# Side-chain edits in a minibinder against a BLUF domain-containing protein

The target was a BLUF domain-containing protein from unclassified Alphaproteobacteria.

Target sequence: MQEDFIQLLYLSNAKPELKQAELDRILEVSRKNNPSRDITGLLVFANGVFIQVLEGPSSEVTNLFETICDDTRHQEVAMLGEYVGQERIFSKWSMGFLQSTFDELTRITDSPNMIGRDDVLSLLSNDETEAVRFLKKFTKYVE

Starting binder: GPRRYVVVRLTPGLGDFLAALIAALAVPEPERRIARELRRRQRAYERELEADPDVTEAERQVFRMLKGHADAYLEEFEELEREARQ

Folding the sequences together gives this model.
């Protein structure tokens, strides 16, 4: 049975003083669960703000987003867009992760190869969705 | 159960403000150029919301949350500039 492929973009406010270990657990669970659901995406954490793109079958993305909304490690979840019929952008990652802090930058770790800001820009060069257009704006500021 | 999220329009103003905020937080130290751009885009999004008769409370709440993060960056930048002048 064929199902719509969607991309869902949201932002949220991380709880005050969210610890690195909690971020690591978020990624660990995502990477464990996403492949069997055919979900890929990118999670950005920048000084208390989460921004995430989820892509995959509509039912799986929607169910995951509902679980994310119930997660107590953040609040004030705002869905910015839901896009149908686009090509998969993050096919290499069950969940990519980009973190920036004042002290250090944590690279996306789903692949055995480390990827940085330039690698994210390369993946976003194909501007096929509002999520991609938004992420391209983000990465232009770091050049 | 009841929804635990809001829906917020991704307008050009919001996209620009978010991009500047994330870029500002992606560098190791606050910079004057980035601080000016962040302040400019924050004000532009604020004006966009003030001018919009259909603005929602959810959009105001997201602006306030993002403004909090932007203000923290700008305050840190101003503190670093004061220390450099001493």
């Amino acid at each position: 049975m064929q199902e719509d492929f969607i991309q869902l973009l949201y932002l949220s406010n991380a709880k005050p003083e969210l610890k690195q270990a909690e971020l690591d657990r978020i990624l660990e669970v995502s990477r464990k669960n996403n492949p069997s659901r055919d979900i890929t995406g990118l999670l950005v954490f920048a000084n208390g703000v989460f921004i995430q793109v989820l892509e995959g079958p509509s039912s799986e993305v929607t169910n995951l987003f509902e679980t994310i909304c119930d997660d107590t490690r953040h609040q004030e979840v705002a869905m910015l867009g839901e896009y149908v019929g686009q090509e998969r952008i993050f096919s290499k990652w069950s969940m990519g992760f980009l973190q920036s802090t004042f002290d250090e930058l944590t690279r996306i770790t789903d692949s055995p190869n480390m990827i940085g800001r330039d690698d994210v820009l390369s993946l976003l060069s194909n501007d096929e969705t509002e999520a991609v257009r938004f992420l391209k704006k983000f990465t232009k500021y770091v050049e | 159960g009841p929804r635990r999220y809001v829906v917020v329009r991704l307008t050009p103003g919001l996209g620009d403000f978010l991009a500047a905020l994330i870029a500002a937080l992606a560098v190791p130290e606050p910079e004057r150029r980035i601080a000016r751009e962040l302040r400019r885009r924050q004000r532009a999004y604020e004006r966009e919301l003030e001018a919009d008769p259909d603005v929602t409370e959810a959009e105001r709440q997201v602006f306030r949350m993002l403004k909090g993060h932007a203000d923290a960056y700008l305050e840190e930048f101003e503190e670093l500039e004061r220390e450099a002048r001493q």

All structures and binding effects described here were computed rather than measured.

## Helix 1 and the segments around it

Trial 1 made L18→F and R41→T in the starting binder, the first parent. For this variant, predicted binding deteriorated sharply. In helix 1, L18 had rested against target L11 and F134, whereas phenylalanine met L11 and I51. In helix 2, R41 had packed against target Y141 and hydrogen-bonded to it, and the short threonine made no lasting contact. Either change could have caused the loss.

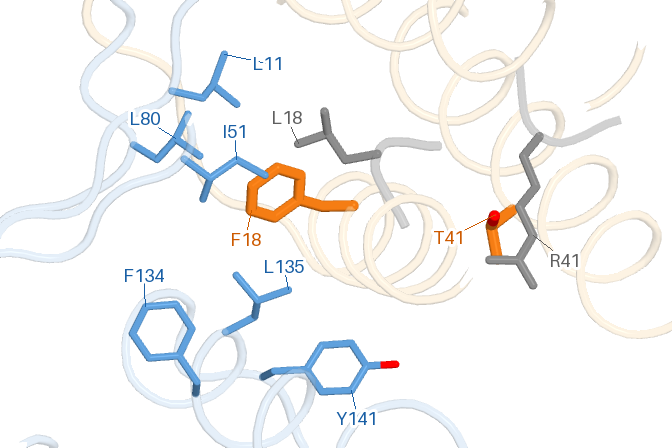
L18→F and R41→T near target L11, I51, F134 and Y141, with old side chains gray, new ones orange and target residues blue. Only one of the repeated predictions is pictured each time, with dashes for its possible hydrogen bonds; a bond that most other predictions lack is treated as absent in the text.

In trial 2, introducing L18→Y, A19→D and V62→Y greatly decreased the computed affinity. The variant could not be placed reliably on the target. In the parent, L18 and helix 3's V62 both touched target L11, while A19 nestled against target K137, F138 and Y141. Two bulky tyrosines and a partly buried carboxylate would plausibly fit this mostly nonpolar surface poorly.

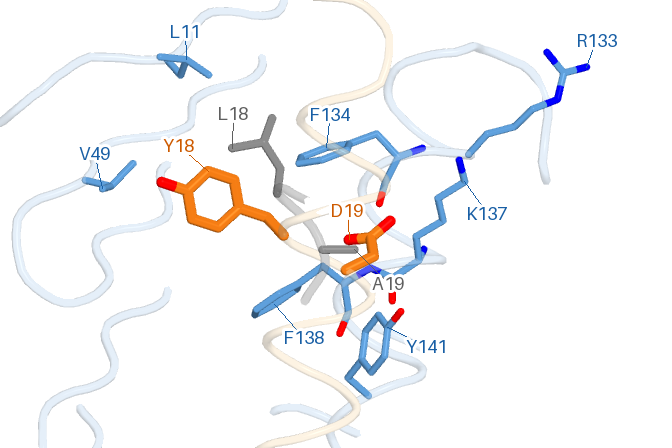
L18→Y and A19→D laid onto the parent's pose, near target L11, F134, K137, F138 and Y141.

With L10→K, G15→Y and L25→F, the binder of trial 3 was expected to bind worse. Loop residue 10 left target L80 for Y83. The two helix 1 positions had only grazed the target, but Y15 now hydrogen-bonded to target Y83 and touched E130, while F25 covered target A46, N47 and V49 and made a backbone hydrogen bond to S100. Those additions do not explain the decline, though replacing a leucine-to-leucine contact with a charge may.

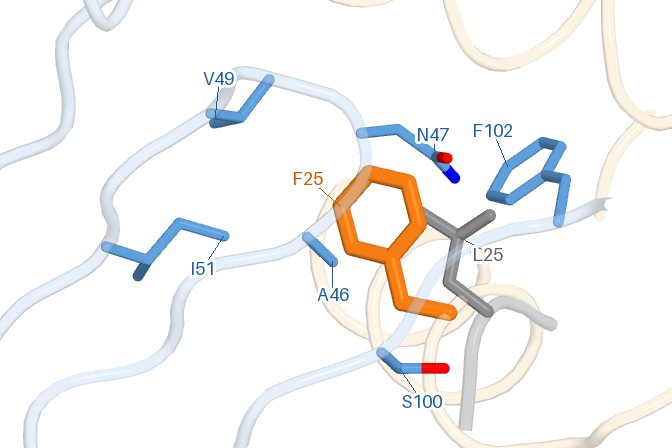
L25→F near target A46, N47, V49 and S100, with the parent laid onto the new pose.

For the A26→K and V62→F variant of trial 4, modelled binding weakened. At the end of helix 1, where alanine had made little contact, lysine reached target V142 and E143 and hydrogen-bonded to their backbone. Binder F62 kept the valine's contact with target L11 and added A78 and L80. The contacts offer no clear cause, although bonds to a potentially mobile chain end may be worth little.

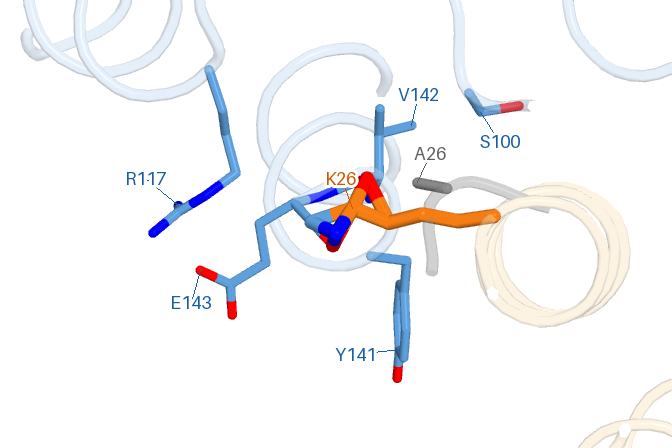
A26→K beside target Y141, V142 and E143.

In trial 5, introducing L10→F, I22→M and I34→L increased the predicted affinity, and this design became the parent. Binder L10 had touched only target L80, but phenylalanine spanned L9, L80, E130 and F134. In helix 1, M22 retained the isoleucine's target partners, I51 and F138, and extended to V44, A46 and V49. In helix 2, L34 just brushed target Y141, to which binder E37 gained a hydrogen bond. Fuller coverage of the hydrophobic surface between the target's strands and its C-terminal helix seems the likely benefit, but no single edit can take the credit.

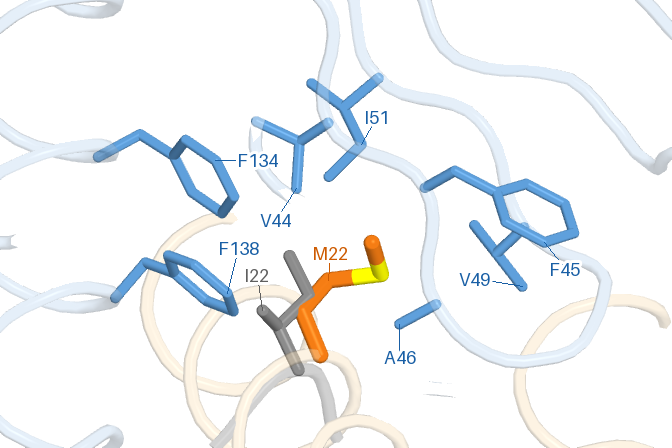
I22→M among target V44, A46, V49, I51 and F138.

With F10→D and D16→S in trial 6, the binder was predicted to bind far worse. Aspartate 10 gave up the ring's packing for a hydrogen bond to target Y83, and brought its negative charge close to target E130. In helix 1, serine 16 lost the salt bridge to target K137. The binder also shifted, with L18 leaving target F134 and A19 leaving target K137 and Y141. Lost packing and poorer electrostatics probably both contributed.

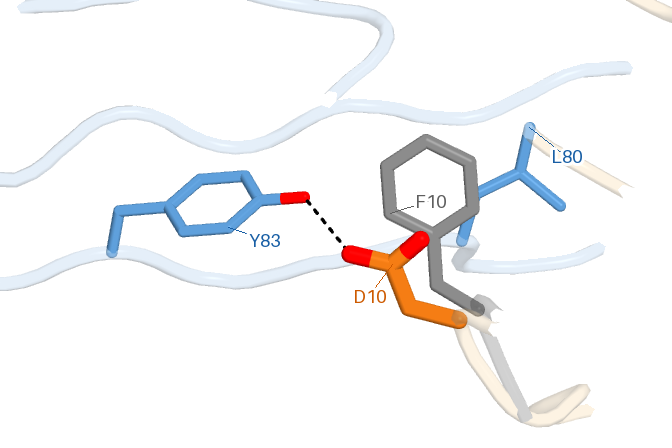
F10→D near target L80 and Y83, with the parent laid onto the new pose.

For the A20→V and V27→Q variant of trial 7, computed binding improved, and both edits were carried forward in the new parent. In helix 1, A20 had scarcely reached target Y141, whereas valine packed against it. Loop residue 27 went from skimming target S100 to skimming F102, Y141 and V142. Nearby, binder A19 settled against target F138, and binder L25 against target V49. Extra nonpolar surface against the tyrosine is an attractive explanation, though the valine was never tried alone.

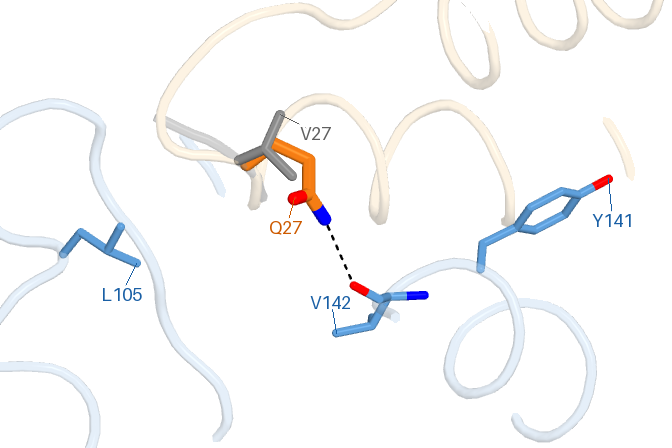
V27→Q near target L105, Y141 and V142.

## The paired strand, the helical face and the outer loops

In trial 8, introducing V6→I, E29→D and R33→Y sharply lowered the predicted affinity. No dependable model of the complex emerged. In the parent, strand residue V6 formed backbone hydrogen bonds with target V77 and M79 and leaned on A78. Loop residue E29 had no stable contact, and R33 of helix 2 only grazed target Y141 and E143. Isoleucine might have crowded the strand pairing, but the contacts leave so large an effect unexplained.

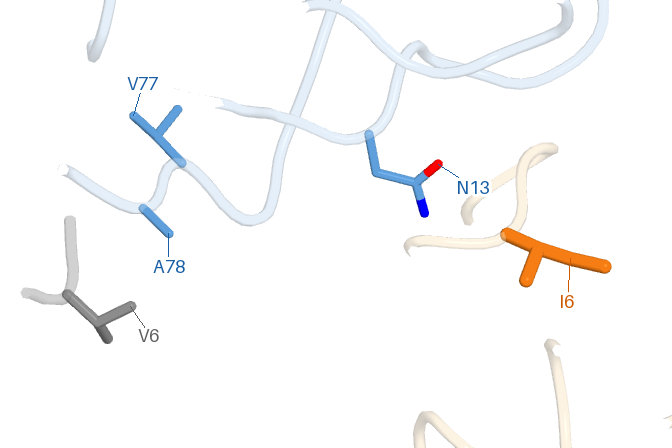
V6→I laid onto the parent's pose, beside target N13, V77 and A78.

With V20→I, A23→R and L25→H, all in helix 1, the binder of trial 9 was expected to bind much worse. V20 had touched target Y141, and A23 both F138 and Y141, yet neither replacement held a contact. Histidine 25 gained hydrogen bonds to target N47 but lost V49. Binder L34 and E37 also came away from target Y141. The larger side chains probably disrupted the close fit around that tyrosine.

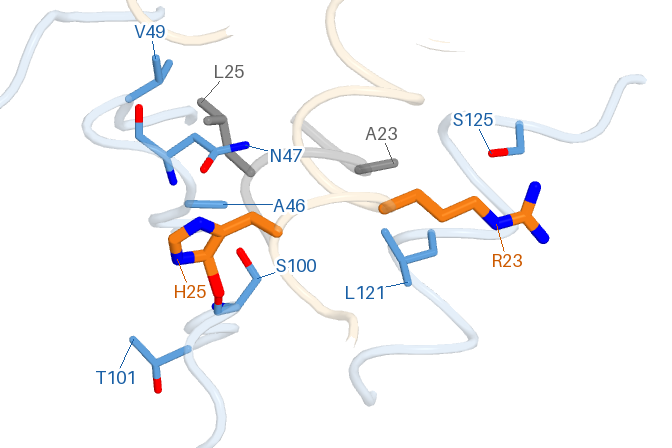
L25→H and A23→R, with target A46, N47, V49, S100 and L121.

For the E31→D and V55→A variant of trial 10, predicted binding persisted essentially unchanged, and the parent was kept. Both residues lay in loops and had no lasting contact with the target before or after, consistent with their tolerating modest changes.

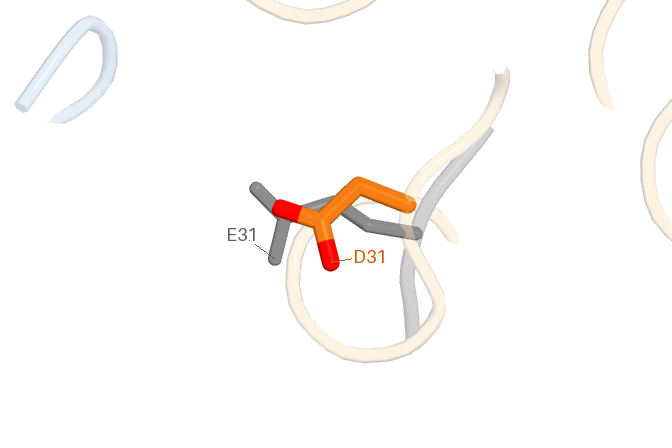
E31→D, with no target residue close enough to be drawn.

In trial 11, introducing L18→Q and E37→L greatly reduced the modelled affinity. The variant's position on the target was uncertain. The parent's L18 sat among target L11, I51 and F134, where a glutamine amide would find few hydrogen-bonding partners. Leucine at binder position 37, in turn, could not supply the glutamate's hydrogen bond to target Y141. Either mismatch might have been enough.

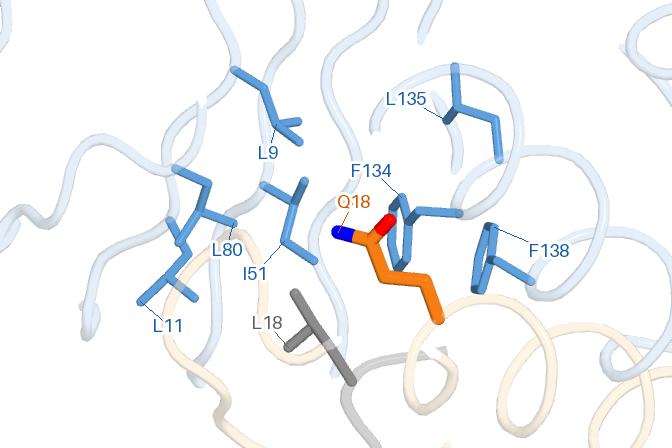
L18→Q laid onto the parent's pose, among target L11, I51, F134 and F138.

## Helix 3 and the N-terminal loop

With L14→I and M65→Q in trial 12, the binder was computed to bind far worse. Residue 14 of helix 1 lost only a glancing contact with target L80. In helix 3, M65 had lain against target N13, but glutamine met E76 instead, and binder H69 lost its contact with target G48. Methionine may have helped seat helix 3, although a β-branched isoleucine could also have unsettled helix 1.

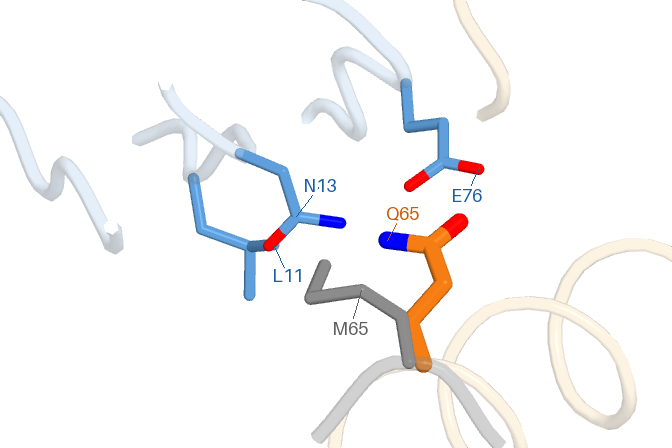
M65→Q near target L11, N13 and E76.

For the D16→K and M65→E variant of trial 13, predicted binding fell steeply. With no trustworthy pose for the variant, only the old contacts offered clues. Lysine would put a positive charge where D16 had paired with target K137, and glutamate would put a negative one where M65 had packed on target N13. Both polar replacements of M65 thus accompanied large losses, each alongside another edit.

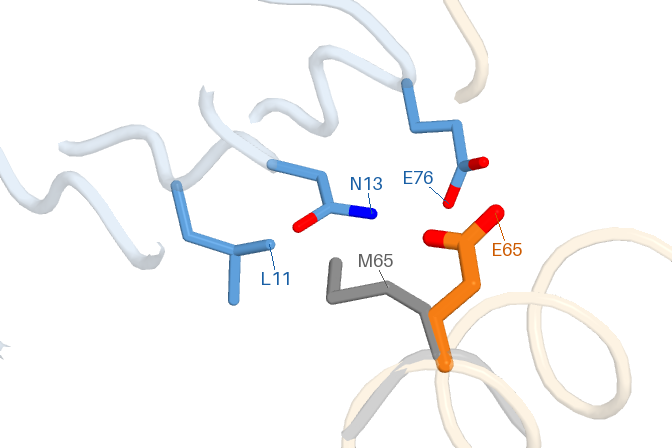
M65→E laid onto the parent's pose, near target L11, N13 and E76.

In trial 14, introducing Y5→V and R33→K decreased the expected affinity by a wide margin. In the N-terminal loop, Y5 had spread across target F65, C69, V77 and M79. Valine no longer reached M79, although binder V7 picked up a contact there. Lysine 33 shed only the arginine's faint contacts with target Y141 and E143. The missing aromatic ring is the readier explanation, but R33 had also been replaced in trial 8, so a role for it remains possible.

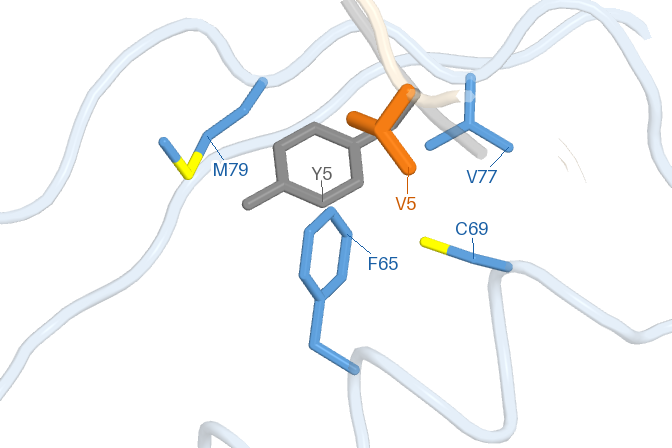
Y5→V beside target F65, C69, V77 and M79.

With M22→I and H69→I in trial 15, the binder was predicted to bind about equally well, and the parent stayed. The pose nevertheless moved. Binder residue 22 left target A46, V49, I51 and F138 for L124. In helix 3, residue 69 lost its hydrogen bond to target N13 and now packed on A46, N47 and V49. Binder Q61 gained a hydrogen bond to target E76, and V8 and V62 met target L80 and L11, respectively. The new contacts may have offset the lost ones, so neither edit was necessarily neutral by itself.

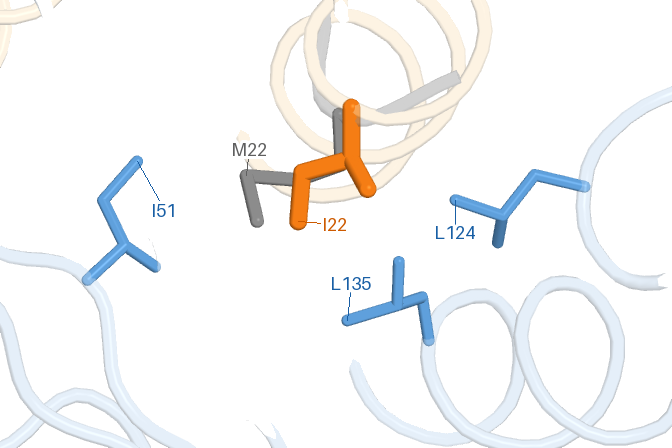
M22→I near target I51, L124 and L135, with the parent laid onto the new pose.

For the R4→V and L34→V variant of trial 16, computed binding deteriorated. Loop residue R4 had formed a salt bridge with target D70, whereas valine merely brushed V77. Shortening binder residue 34 removed its packing on target Y141. Valine apparently lacked the reach at both sites, and the charge at the first.

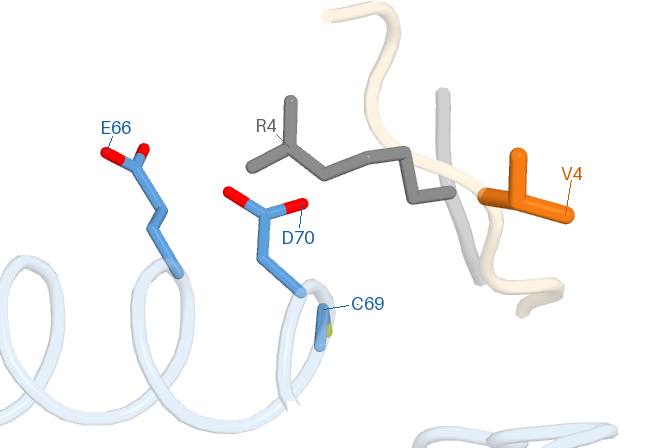
R4→V near target E66, C69 and D70.

## The interface as a whole

The best design was that of trial 7, which carried L10→F, A20→V, I22→M, V27→Q and I34→L. Its interface was modelled with confidence, and it was predicted to bind far better than the starting binder.

Final binder: GPRRYVVVRFTPGLGDFLAVLMAALAQPEPERRLARELRRRQRAYERELEADPDVTEAERQVFRMLKGHADAYLEEFEELEREARQ

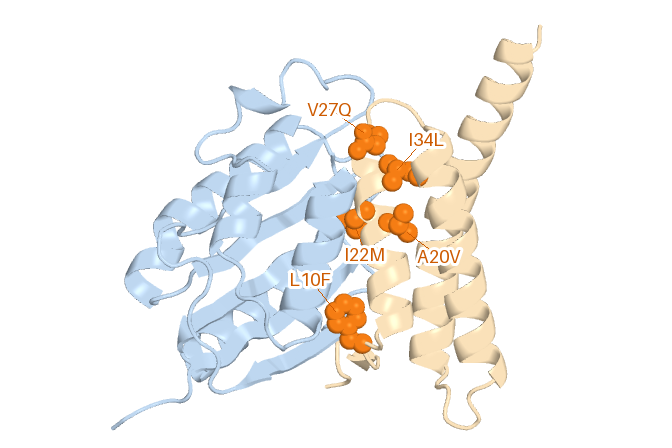
The final complex, with the target pale blue, the binder pale orange and side chains that differ from the start as orange spheres.

Because every trial combined edits, the preferences at single positions are inferences. The predictions favor a hydrophobic center, with binder F10 against target L9, L80 and F134, and binder L18 against target L11, I51 and F134. Methionine at 22 suits the patch around target V49 and F138, although isoleucines at both 22 and 69 did about as well. Around target Y141, they favor compact residues at binder positions 19, 20 and 23 (alanine, valine and alanine), supported by L34 and a hydrogen bond from E37.

Toward the edges, the predictions favor keeping the backbone pairing of binder V6 and V8 with the target strand from V77 to M79, an aromatic ring at binder position 5 and methionine at 65. They also favor salt bridges from binder R4 to target D70 and from binder D16 to target K137. They argue against charged or polar side chains at binder positions 10, 18, 19 and 65, and against extra bulk at 18, 20 and 23. New hydrogen bonds at the rim did not rescue the predicted binding of variants that gave up packing at position 10 or around target Y141.